Scientist: What is the target, and how does the starting design sit on it?

Colleague: The target is the putative chemosensory protein CSP8 from the fire ant Solenopsis invicta. Structures and verdicts alike are computed: each binding call rests on interface scores from predicted complexes, not on measurement.

Target sequence: MCILAEELQPYPSEYDIYVPKILANDVVRQKAVDCYLKKGPCTEQEKLATDLFRDALKTNCKKCGEKQKEHVKILTEWFVKNQPDTWKLIIENVDS

Starting binder: QQHNSSSLIIARRIKNMFLIFGPQLDIDIFIENMNVEELKNLAKEFENEIKKLKGKKSKDKKRKEKKIKDLREALKKIREAIKRKQ

Structure prediction before any mutation:
């Protein structure tokens, strides 16, 4: 049981790869959005990303480390610029 | 039944993100995609934040003044966008 607890990090280092994939790949991005909006199934990676992004917005990033702040900023700016209707749904569903 | 406008929720979230990131957040991309009603709600949120900061005691007056200056600069852009879209 101790090993499972040690696998839970505040912000996963693999998101240095995953977040750029969300920005660059339409399929990866749409699956992540569908998980967040409860419109599709969630992998463990997508579920954690959803929880972390919701928490960042709920707390106004008061508990974010520097890497998480950067990822929240670039994801937000991408959706606002490229998919503003999706961004509005994301913001409206923070507490869902 | 009528509930809170989604425009009010969006405005509050954008204002909070501006407080997190400051001028590094590109407020112009938010403004570009907002209609007049949304922009008016956003302006109100920025106005309210400025009032809140002015009424608050602060150990670091320079940091407080910097925040107010940044909010005023963003508010100016929001108000200019409202004028263009009316």
């Amino acid at each position: 049981m101790c090993i499972l607890a040690e696998e839970l990090q505040p912000y996963p280092s693999e998101y240095d790869i995953y977040v750029p994939k969300i920005l660059a790949n339409d399929v990866v991005r749409q699956k992540a959005v569908d998980c967040y909006l409860k419109k599709g199934p969630c992998t463990e990676q997508e579920k954690l990303a959803t929880d972390l992004f919701r928490d960042a917005l709920k707390t106004n990033c008061k508990k974010c480390g520097e890497k998480q702040k950067e990822h929240v900023k670039i994801l937000t700016e991408w959706f606002v610029k490229n998919q503003p209707d999706t961004w509005k749904l994301i913001i409206e569903n923070v507490d869902s | 039944q009528q509930h809170n406008s989604s425009s009010l929720i969006i405005a509050r979230r954008i204002k909070n993100m501006f407080l997190i990131f400051g001028p590094q957040l590109d407020i112009d991309i938010f403004i570009e995609n907002m209609n007049v009603e949304e922009l008016k709600n956003l302006a109100k949120e920025f106005e309210n934040e400025i009032k809140k900061l002015k009424g608050k005691k602060s150990k670091d007056k320079k940091r407080k003044e910097k925040k107010i200056k940044d909010l005023r600069e963003a508010l100016k852009k929001i108000r200019e966008a409202i004028k263009r879209k009316q």

Colleague: In the model, the binder's helix 1 supplies much of the contact. Ser6 hydrogen-bonds to the target's Glu92, Ile10 and Arg13 reach Ile91, Met17 meets Thr76 and Trp87, Ile20 sits by Asn60 and Cys61, and Phe21 lies on Lys69 and Lys73. Asp26, in the loop, makes a backbone hydrogen bond to Glu77. Helix 2 adds Ile29, Phe30 and Asn33 around Val80 and Pro84, and Glu38 in helix 3 forms a salt bridge with Lys88. A swap is carried forward only if the mutant is predicted to beat the running best.

Scientist: Start with I9K, in helix 1. Ile9 only grazes the target's Ile91. Does the swap make this a better binder?

Colleague: No, it's predicted to be no different, so Ile9 stays. Lys9 finds no steady partner on the target. Probably little changes because little was there to lose.

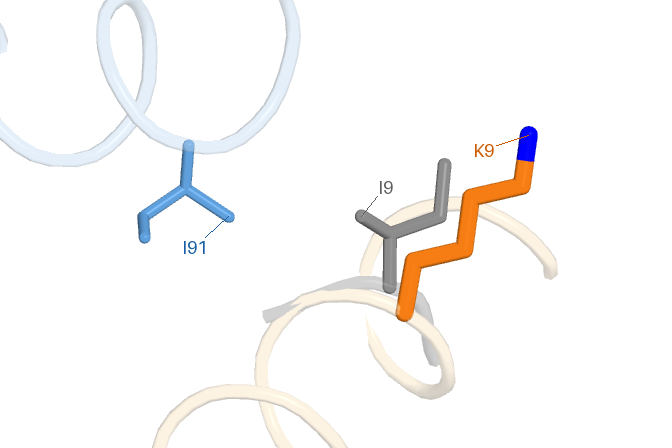
I9K, with the old side chain in gray, the new one in orange and the target's Ile91 in blue. Dashes in these pictures mark polar contacts in a single prediction; only those that persist from model to model count as bonds in the text.

Scientist: Now F30Y, in helix 2. Phe30 packs against the target's Thr76 and Val80. How does the mutant fare against the running best?

Colleague: It's predicted to fare worse, and Phe30 stays. Tyr30 gains a hydrogen bond to Thr76 and touches Val80 and Trp87, but Asp26's backbone bond to Glu77 disappears. The added hydroxyl may suit this largely greasy patch poorly.

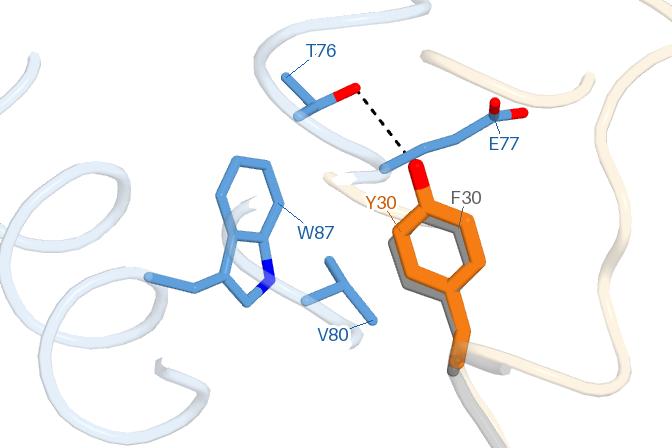
F30Y beside the target's Thr76, Glu77, Val80 and Trp87.

Scientist: What's the likely effect of S6M, near the start of helix 1? Ser6 hydrogen-bonds to the target's Glu92.

Colleague: Likely no real change in binding, so the running best keeps Ser6. Met6 lies against Glu92 without the hydrogen bond. Perhaps the extra contact area offsets the lost polar one.

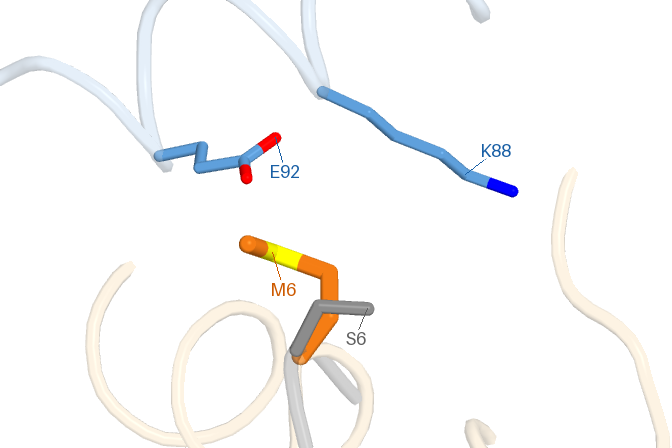
S6M with the target's Lys88 and Glu92.

Scientist: Take F21I, near the end of helix 1. Phe21 covers the target's Lys69 and Lys73. Is the mutant a better binder?

Colleague: No, it's predicted to be a much worse one, and Phe21 stays. Ile21 keeps Lys73 but loses Lys69, and new contacts from Met17 to Leu57 and Ile29 to Lys81 don't make up for it. An aromatic ring probably suits these lysines better than a smaller aliphatic chain.

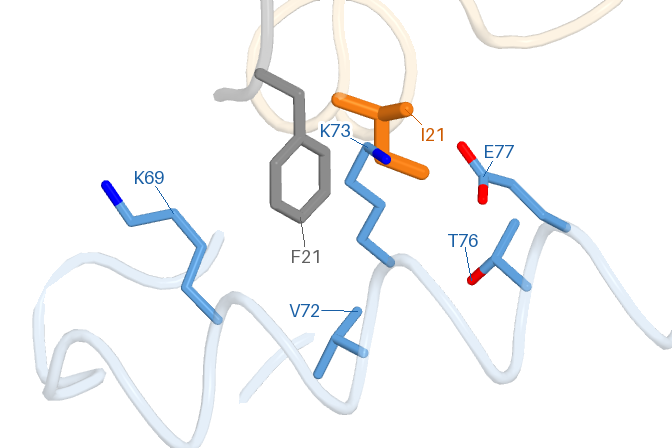
F21I among the target's Lys69, Val72, Lys73, Thr76 and Glu77.

Scientist: Back to position 6 with S6Y, which again replaces the serine bonded to the target's Glu92. How does it compare with the running best?

Colleague: It's predicted to fare worse, so Ser6 stays. Tyr6 touches Glu92 but makes no hydrogen bond to it. Losing that bond cost nothing with methionine, so the bulk of tyrosine is the likelier problem.

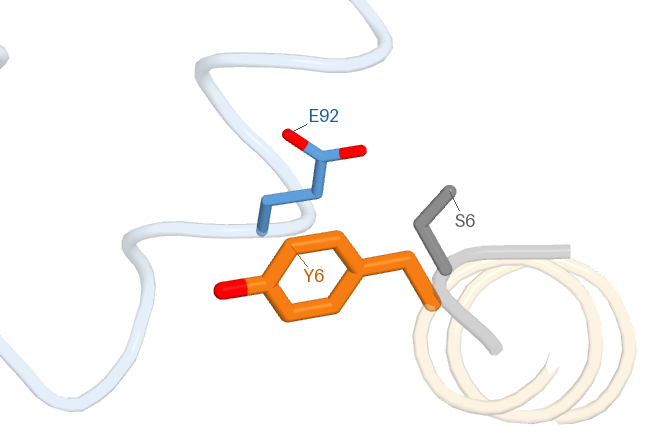
S6Y facing the target's Glu92.

Scientist: What's the likely effect of E38Q in helix 3? Glu38 has the salt bridge with the target's Lys88.

Colleague: Likely a loss in binding; the running best keeps Glu38. Gln38 has no steady contact with the target. It is similar in size but uncharged, so the missing charge is the probable reason.

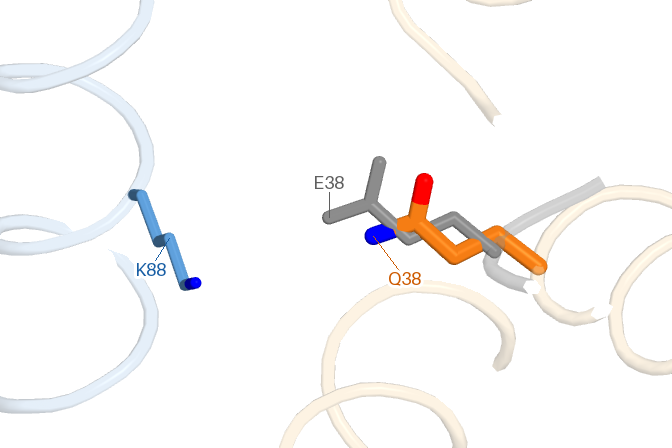
E38Q and the target's Lys88.

Scientist: Now a double mutant, D26R with F30W. Asp26 makes the backbone bond to the target's Glu77, and Phe30 packs on Thr76 and Val80. Is it a better binder?

Colleague: No, it's predicted to be far worse, and neither swap is kept. Arg26 retains the backbone bond and also lies against Glu77, while Trp30 trades Thr76 for Trp87. Ile20 loses Cys61. The larger tryptophan may fit badly, but the pair can't tell us which swap does the harm.

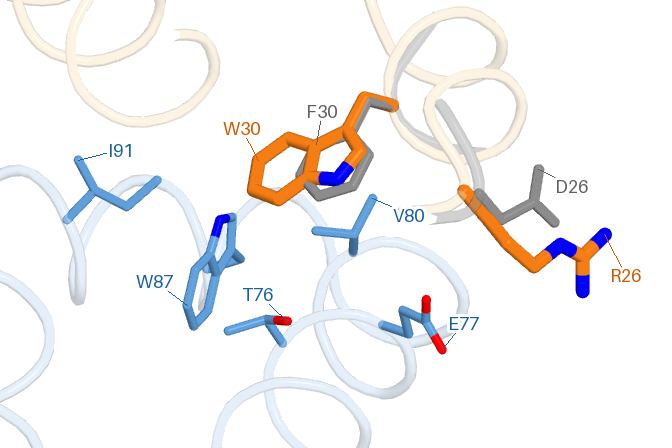
F30W and D26R with the target's Thr76, Glu77, Val80, Trp87 and Ile91.

Scientist: And S6H, again at the serine that bonds to the target's Glu92? How does it fare against the running best?

Colleague: About equally, by prediction, so Ser6 remains. His6 keeps the hydrogen bond to Glu92 and packs on it too. Its ring is smaller than tyrosine's, which may be why it is tolerated.

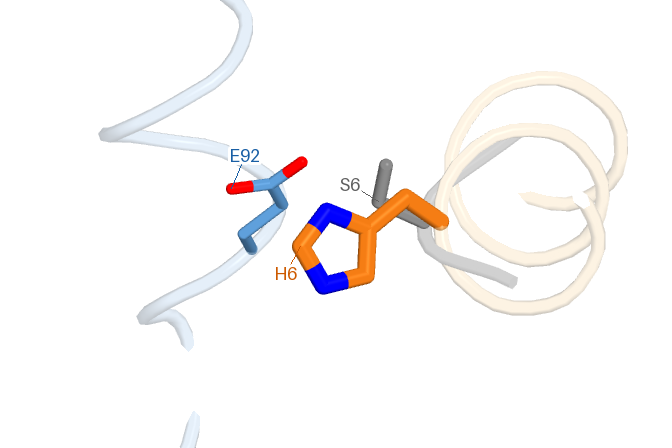
S6H next to the target's Glu92.

Scientist: What's the likely effect of I20V in helix 1? Ile20 packs on the target's Asn60 and Cys61.

Colleague: Likely a gain in binding, and Val20 joins the running best. It touches the same two residues, while Arg13 picks up a salt bridge with Asp95. The slightly smaller side chain may settle better here, though the direct contacts don't show why.

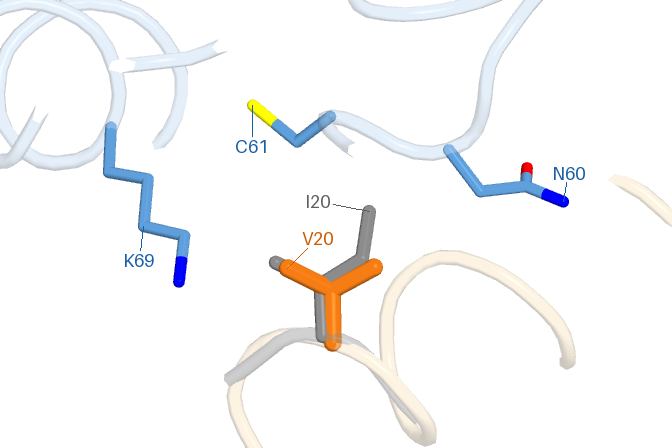
I20V against the target's Asn60, Cys61 and Lys69.

Scientist: Next, L25V in the loop. Leu25 makes only light contact with the target's Lys73 and Glu77. Does the swap give a better binder?

Colleague: No, a far worse one is predicted, and Leu25 stays. Val25 grazes only Glu77. Asp26's backbone bond to Glu77 goes, as does Ile29's contact there, despite a new hydrogen bond from Asn16 to Asn60. The shorter side chain may unsettle the loop.

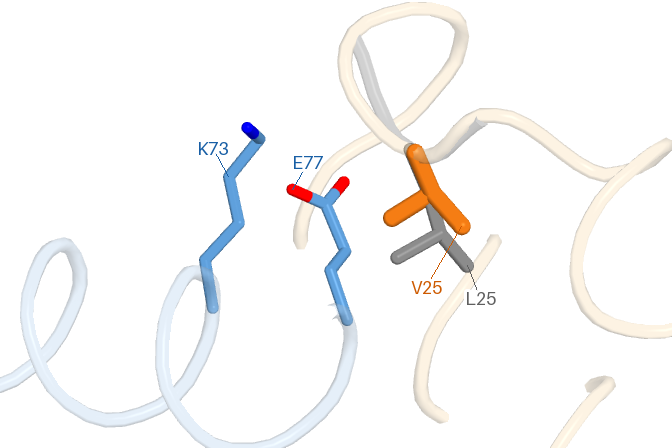
L25V near the target's Lys73 and Glu77.

Scientist: Consider V20F together with I29T. Val20 packs on the target's Asn60 and Cys61, and Ile29 on Glu77 and Val80. How does the pair compare with the running best?

Colleague: It's predicted to fare worse, so both swaps are dropped. Phe20 adds Lys69 to its contacts, and Thr29 exchanges Glu77 for Lys81. Phenylalanine may be too big and threonine too polar, but the two effects aren't separated.

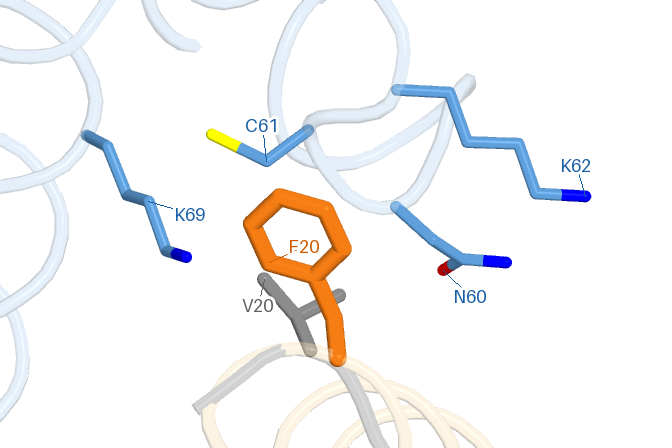
V20F with the target's Asn60, Cys61, Lys62 and Lys69.

Scientist: What's the likely effect of D26N plus E38H? Asp26 has its backbone bond to the target's Glu77, and Glu38 its salt bridge with Lys88.

Colleague: Likely a loss in binding, and the running best is unchanged. Asn26 keeps the backbone bond, but His38 has no steady contact, and Ile10 loses Ile91. The missing salt bridge is a plausible cause, given E38Q, though the pair doesn't prove it.

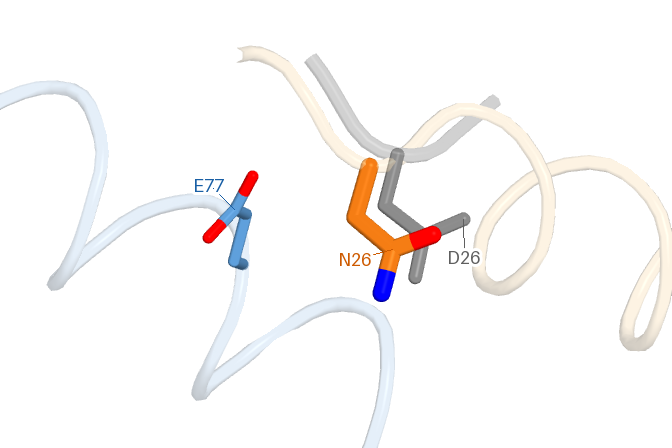
D26N beside the target's Glu77.

Scientist: Now L25M with N33I. Leu25 grazes the target's Lys73 and Glu77; Asn33, in helix 2, hydrogen-bonds to the backbone of Val80 and packs on Pro84. Is this mutant a better binder?

Colleague: No, it's predicted to be no different, so neither swap is adopted. Met25 keeps the light contacts. Ile33 packs on Val80, Pro84 and Trp87 and makes a backbone hydrogen bond to Lys88, while Met17 loses Trp87. Gains and losses may simply cancel.

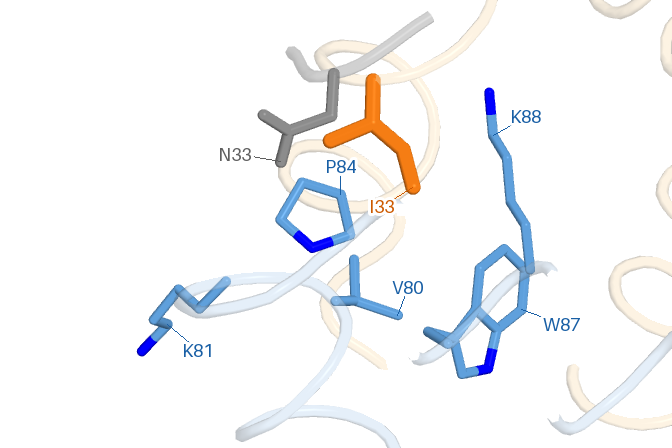
N33I with the target's Val80, Lys81, Pro84, Trp87 and Lys88.

Scientist: Try N33V by itself, then, replacing the same asparagine by the target's Val80 and Pro84. How does it fare against the running best?

Colleague: Better, by prediction, and Val33 is carried forward. It packs on Pro84 and makes the backbone bond to Lys88, though Met17 again loses Trp87. A compact greasy side chain probably suits proline better than a polar one.

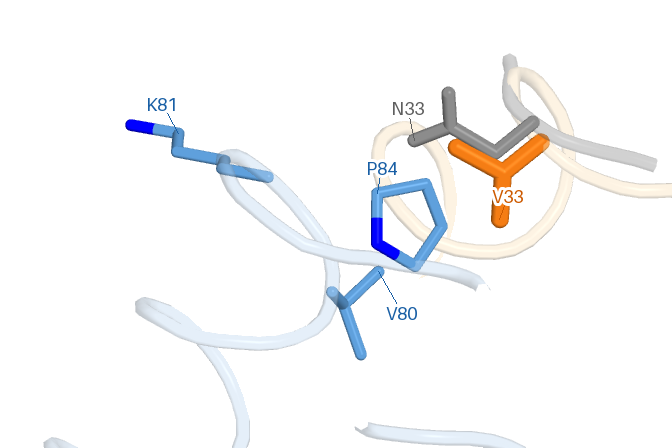
N33V by the target's Val80, Lys81 and Pro84.

Scientist: What's the likely effect of S6L? Ser6 still has its hydrogen bond to the target's Glu92.

Colleague: Likely no real change in binding, so Ser6 stays. Leu6 rests on Glu92 without the bond, much as methionine did. Again, packing may compensate for lost polarity.

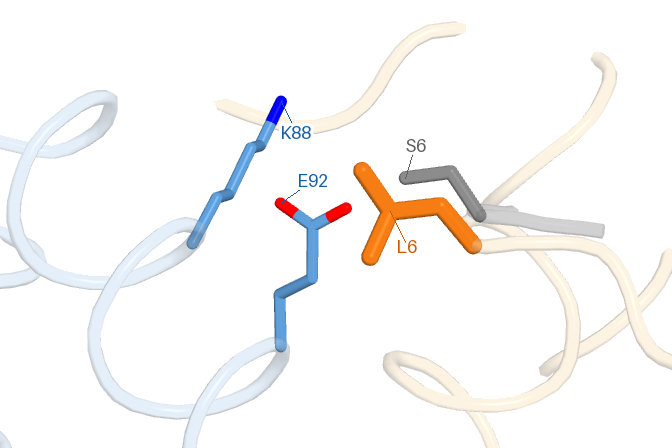
S6L with the target's Lys88 and Glu92.

Scientist: Now M17V in helix 1. In the running best, Met17 packs on the target's Thr76. Does the swap make a better binder?

Colleague: No, a far worse one is predicted, and Met17 stays. Val17 only grazes Leu57 and Thr76, Ile10 loses Trp87, and Asp26 loses its backbone bond to Glu77. Valine is probably too short to fill methionine's space.

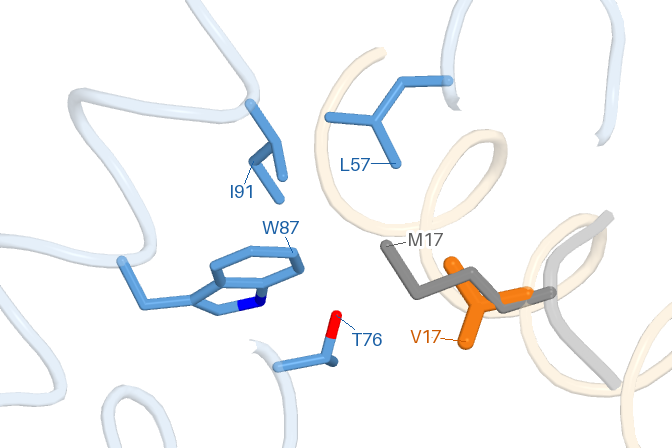
M17V among the target's Leu57, Thr76, Trp87 and Ile91.

Scientist: How about F21Q with I29F? Phe21 covers the target's Lys69 and Lys73, and Ile29 packs on Glu77 and Val80. How does it compare with the running best?

Colleague: It's predicted to fare far worse, and both swaps are rejected. The binder lands elsewhere on the target: Gln21 hydrogen-bonds to Ser13, and Phe29 meets Glu14, Tyr18 and Gln45. Losing the aromatic ring at 21 may contribute, as with F21I, but the double swap can't settle that.

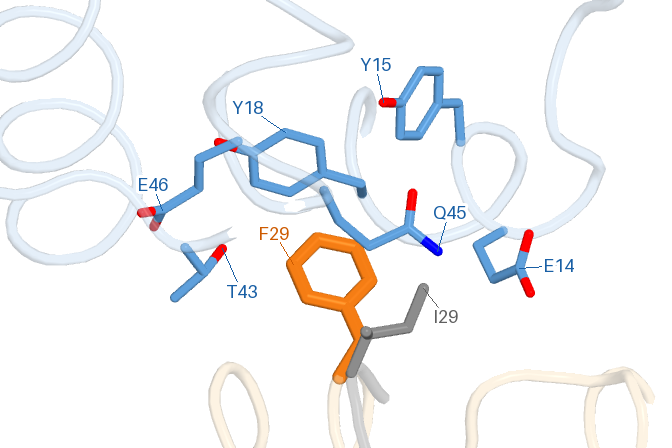
I29F, with the old binder laid onto the new pose, near the target's Glu14, Tyr15, Tyr18, Thr43, Gln45 and Glu46.

Scientist: What's the likely effect of Q24G in the loop? Gln24 makes a backbone hydrogen bond to the target's Lys73.

Colleague: Likely no real change in binding, so Gln24 is retained. Gly24 just brushes Lys73 and Glu77. That backbone bond apparently adds little.

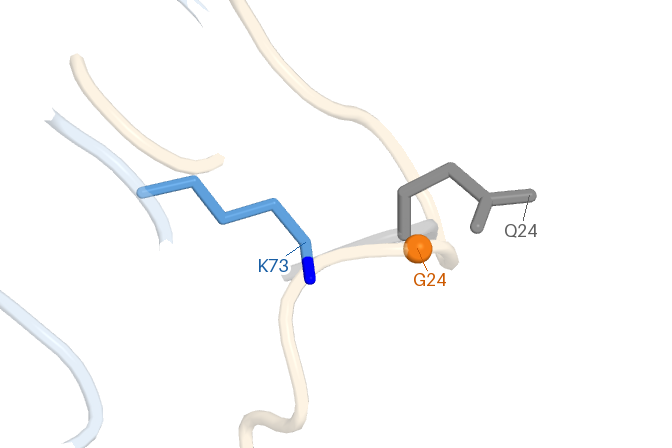
Q24G at the target's Lys73.

Scientist: Consider I9K again, now with R13T. Ile9 grazes the target's Ile91 and Glu92; Arg13 hydrogen-bonds to the backbone of Leu57 and packs on Ile91 and Val94. Is the mutant a better binder?

Colleague: Yes, by prediction, and both swaps enter the running best. Lys9 now packs on Ile91 and forms a salt bridge with Asp95, while Thr13 keeps only Ile91. Removing the arginine may free the acidic Asp95 for Lys9, but R13T was never tried alone.

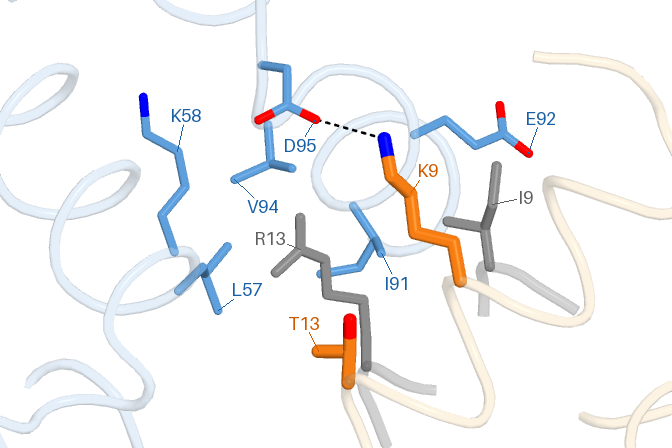
R13T and I9K with the target's Leu57, Lys58, Ile91, Glu92, Val94 and Asp95.

Scientist: So which design is the overall best?

Colleague: This last mutant, carrying I9K, R13T, I20V and N33V. It is predicted to bind far better than the start, with a confident modelled interface, though whether it really binds is unknown.

Final binder: QQHNSSSLKIARTIKNMFLVFGPQLDIDIFIEVMNVEELKNLAKEFENEIKKLKGKKSKDKKRKEKKIKDLREALKKIREAIKRKQ

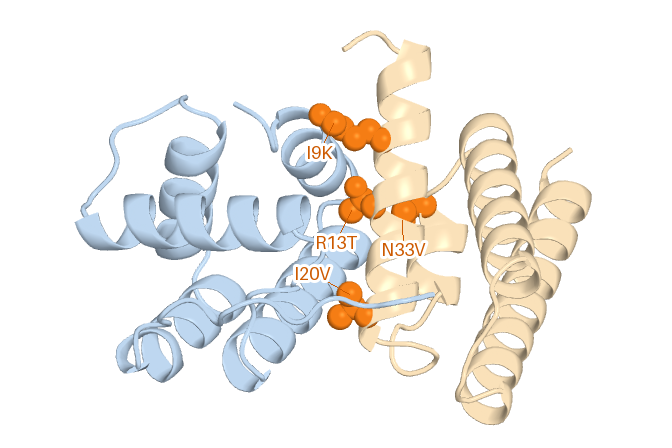
The whole final complex, with the target in pale blue, the binder in pale orange and the side chains that differ from the start as orange spheres.

Scientist: What does this target want from a binder?

Colleague: The predictions favor a greasy core with well-placed charges at its edges. Keep phenylalanine at 21 over the target's Lys69 and Lys73, and methionine at 17 by Thr76; shorter replacements there cost a lot. Keep phenylalanine at 30, since tyrosine loses ground and tryptophan did so alongside another swap. Valine suits 20, by Cys61, and 33, against Pro84.

For charge, keep glutamate at 38 facing Lys88. Lysine at 9 can pair with Asp95, but it helped only together with threonine at 13. Position 6 is forgiving, though tyrosine appears too much. In the loop, avoid valine at 25; position 24 tolerates glycine. Positions 26 and 29 were changed only in pairs, so their own preferences remain open.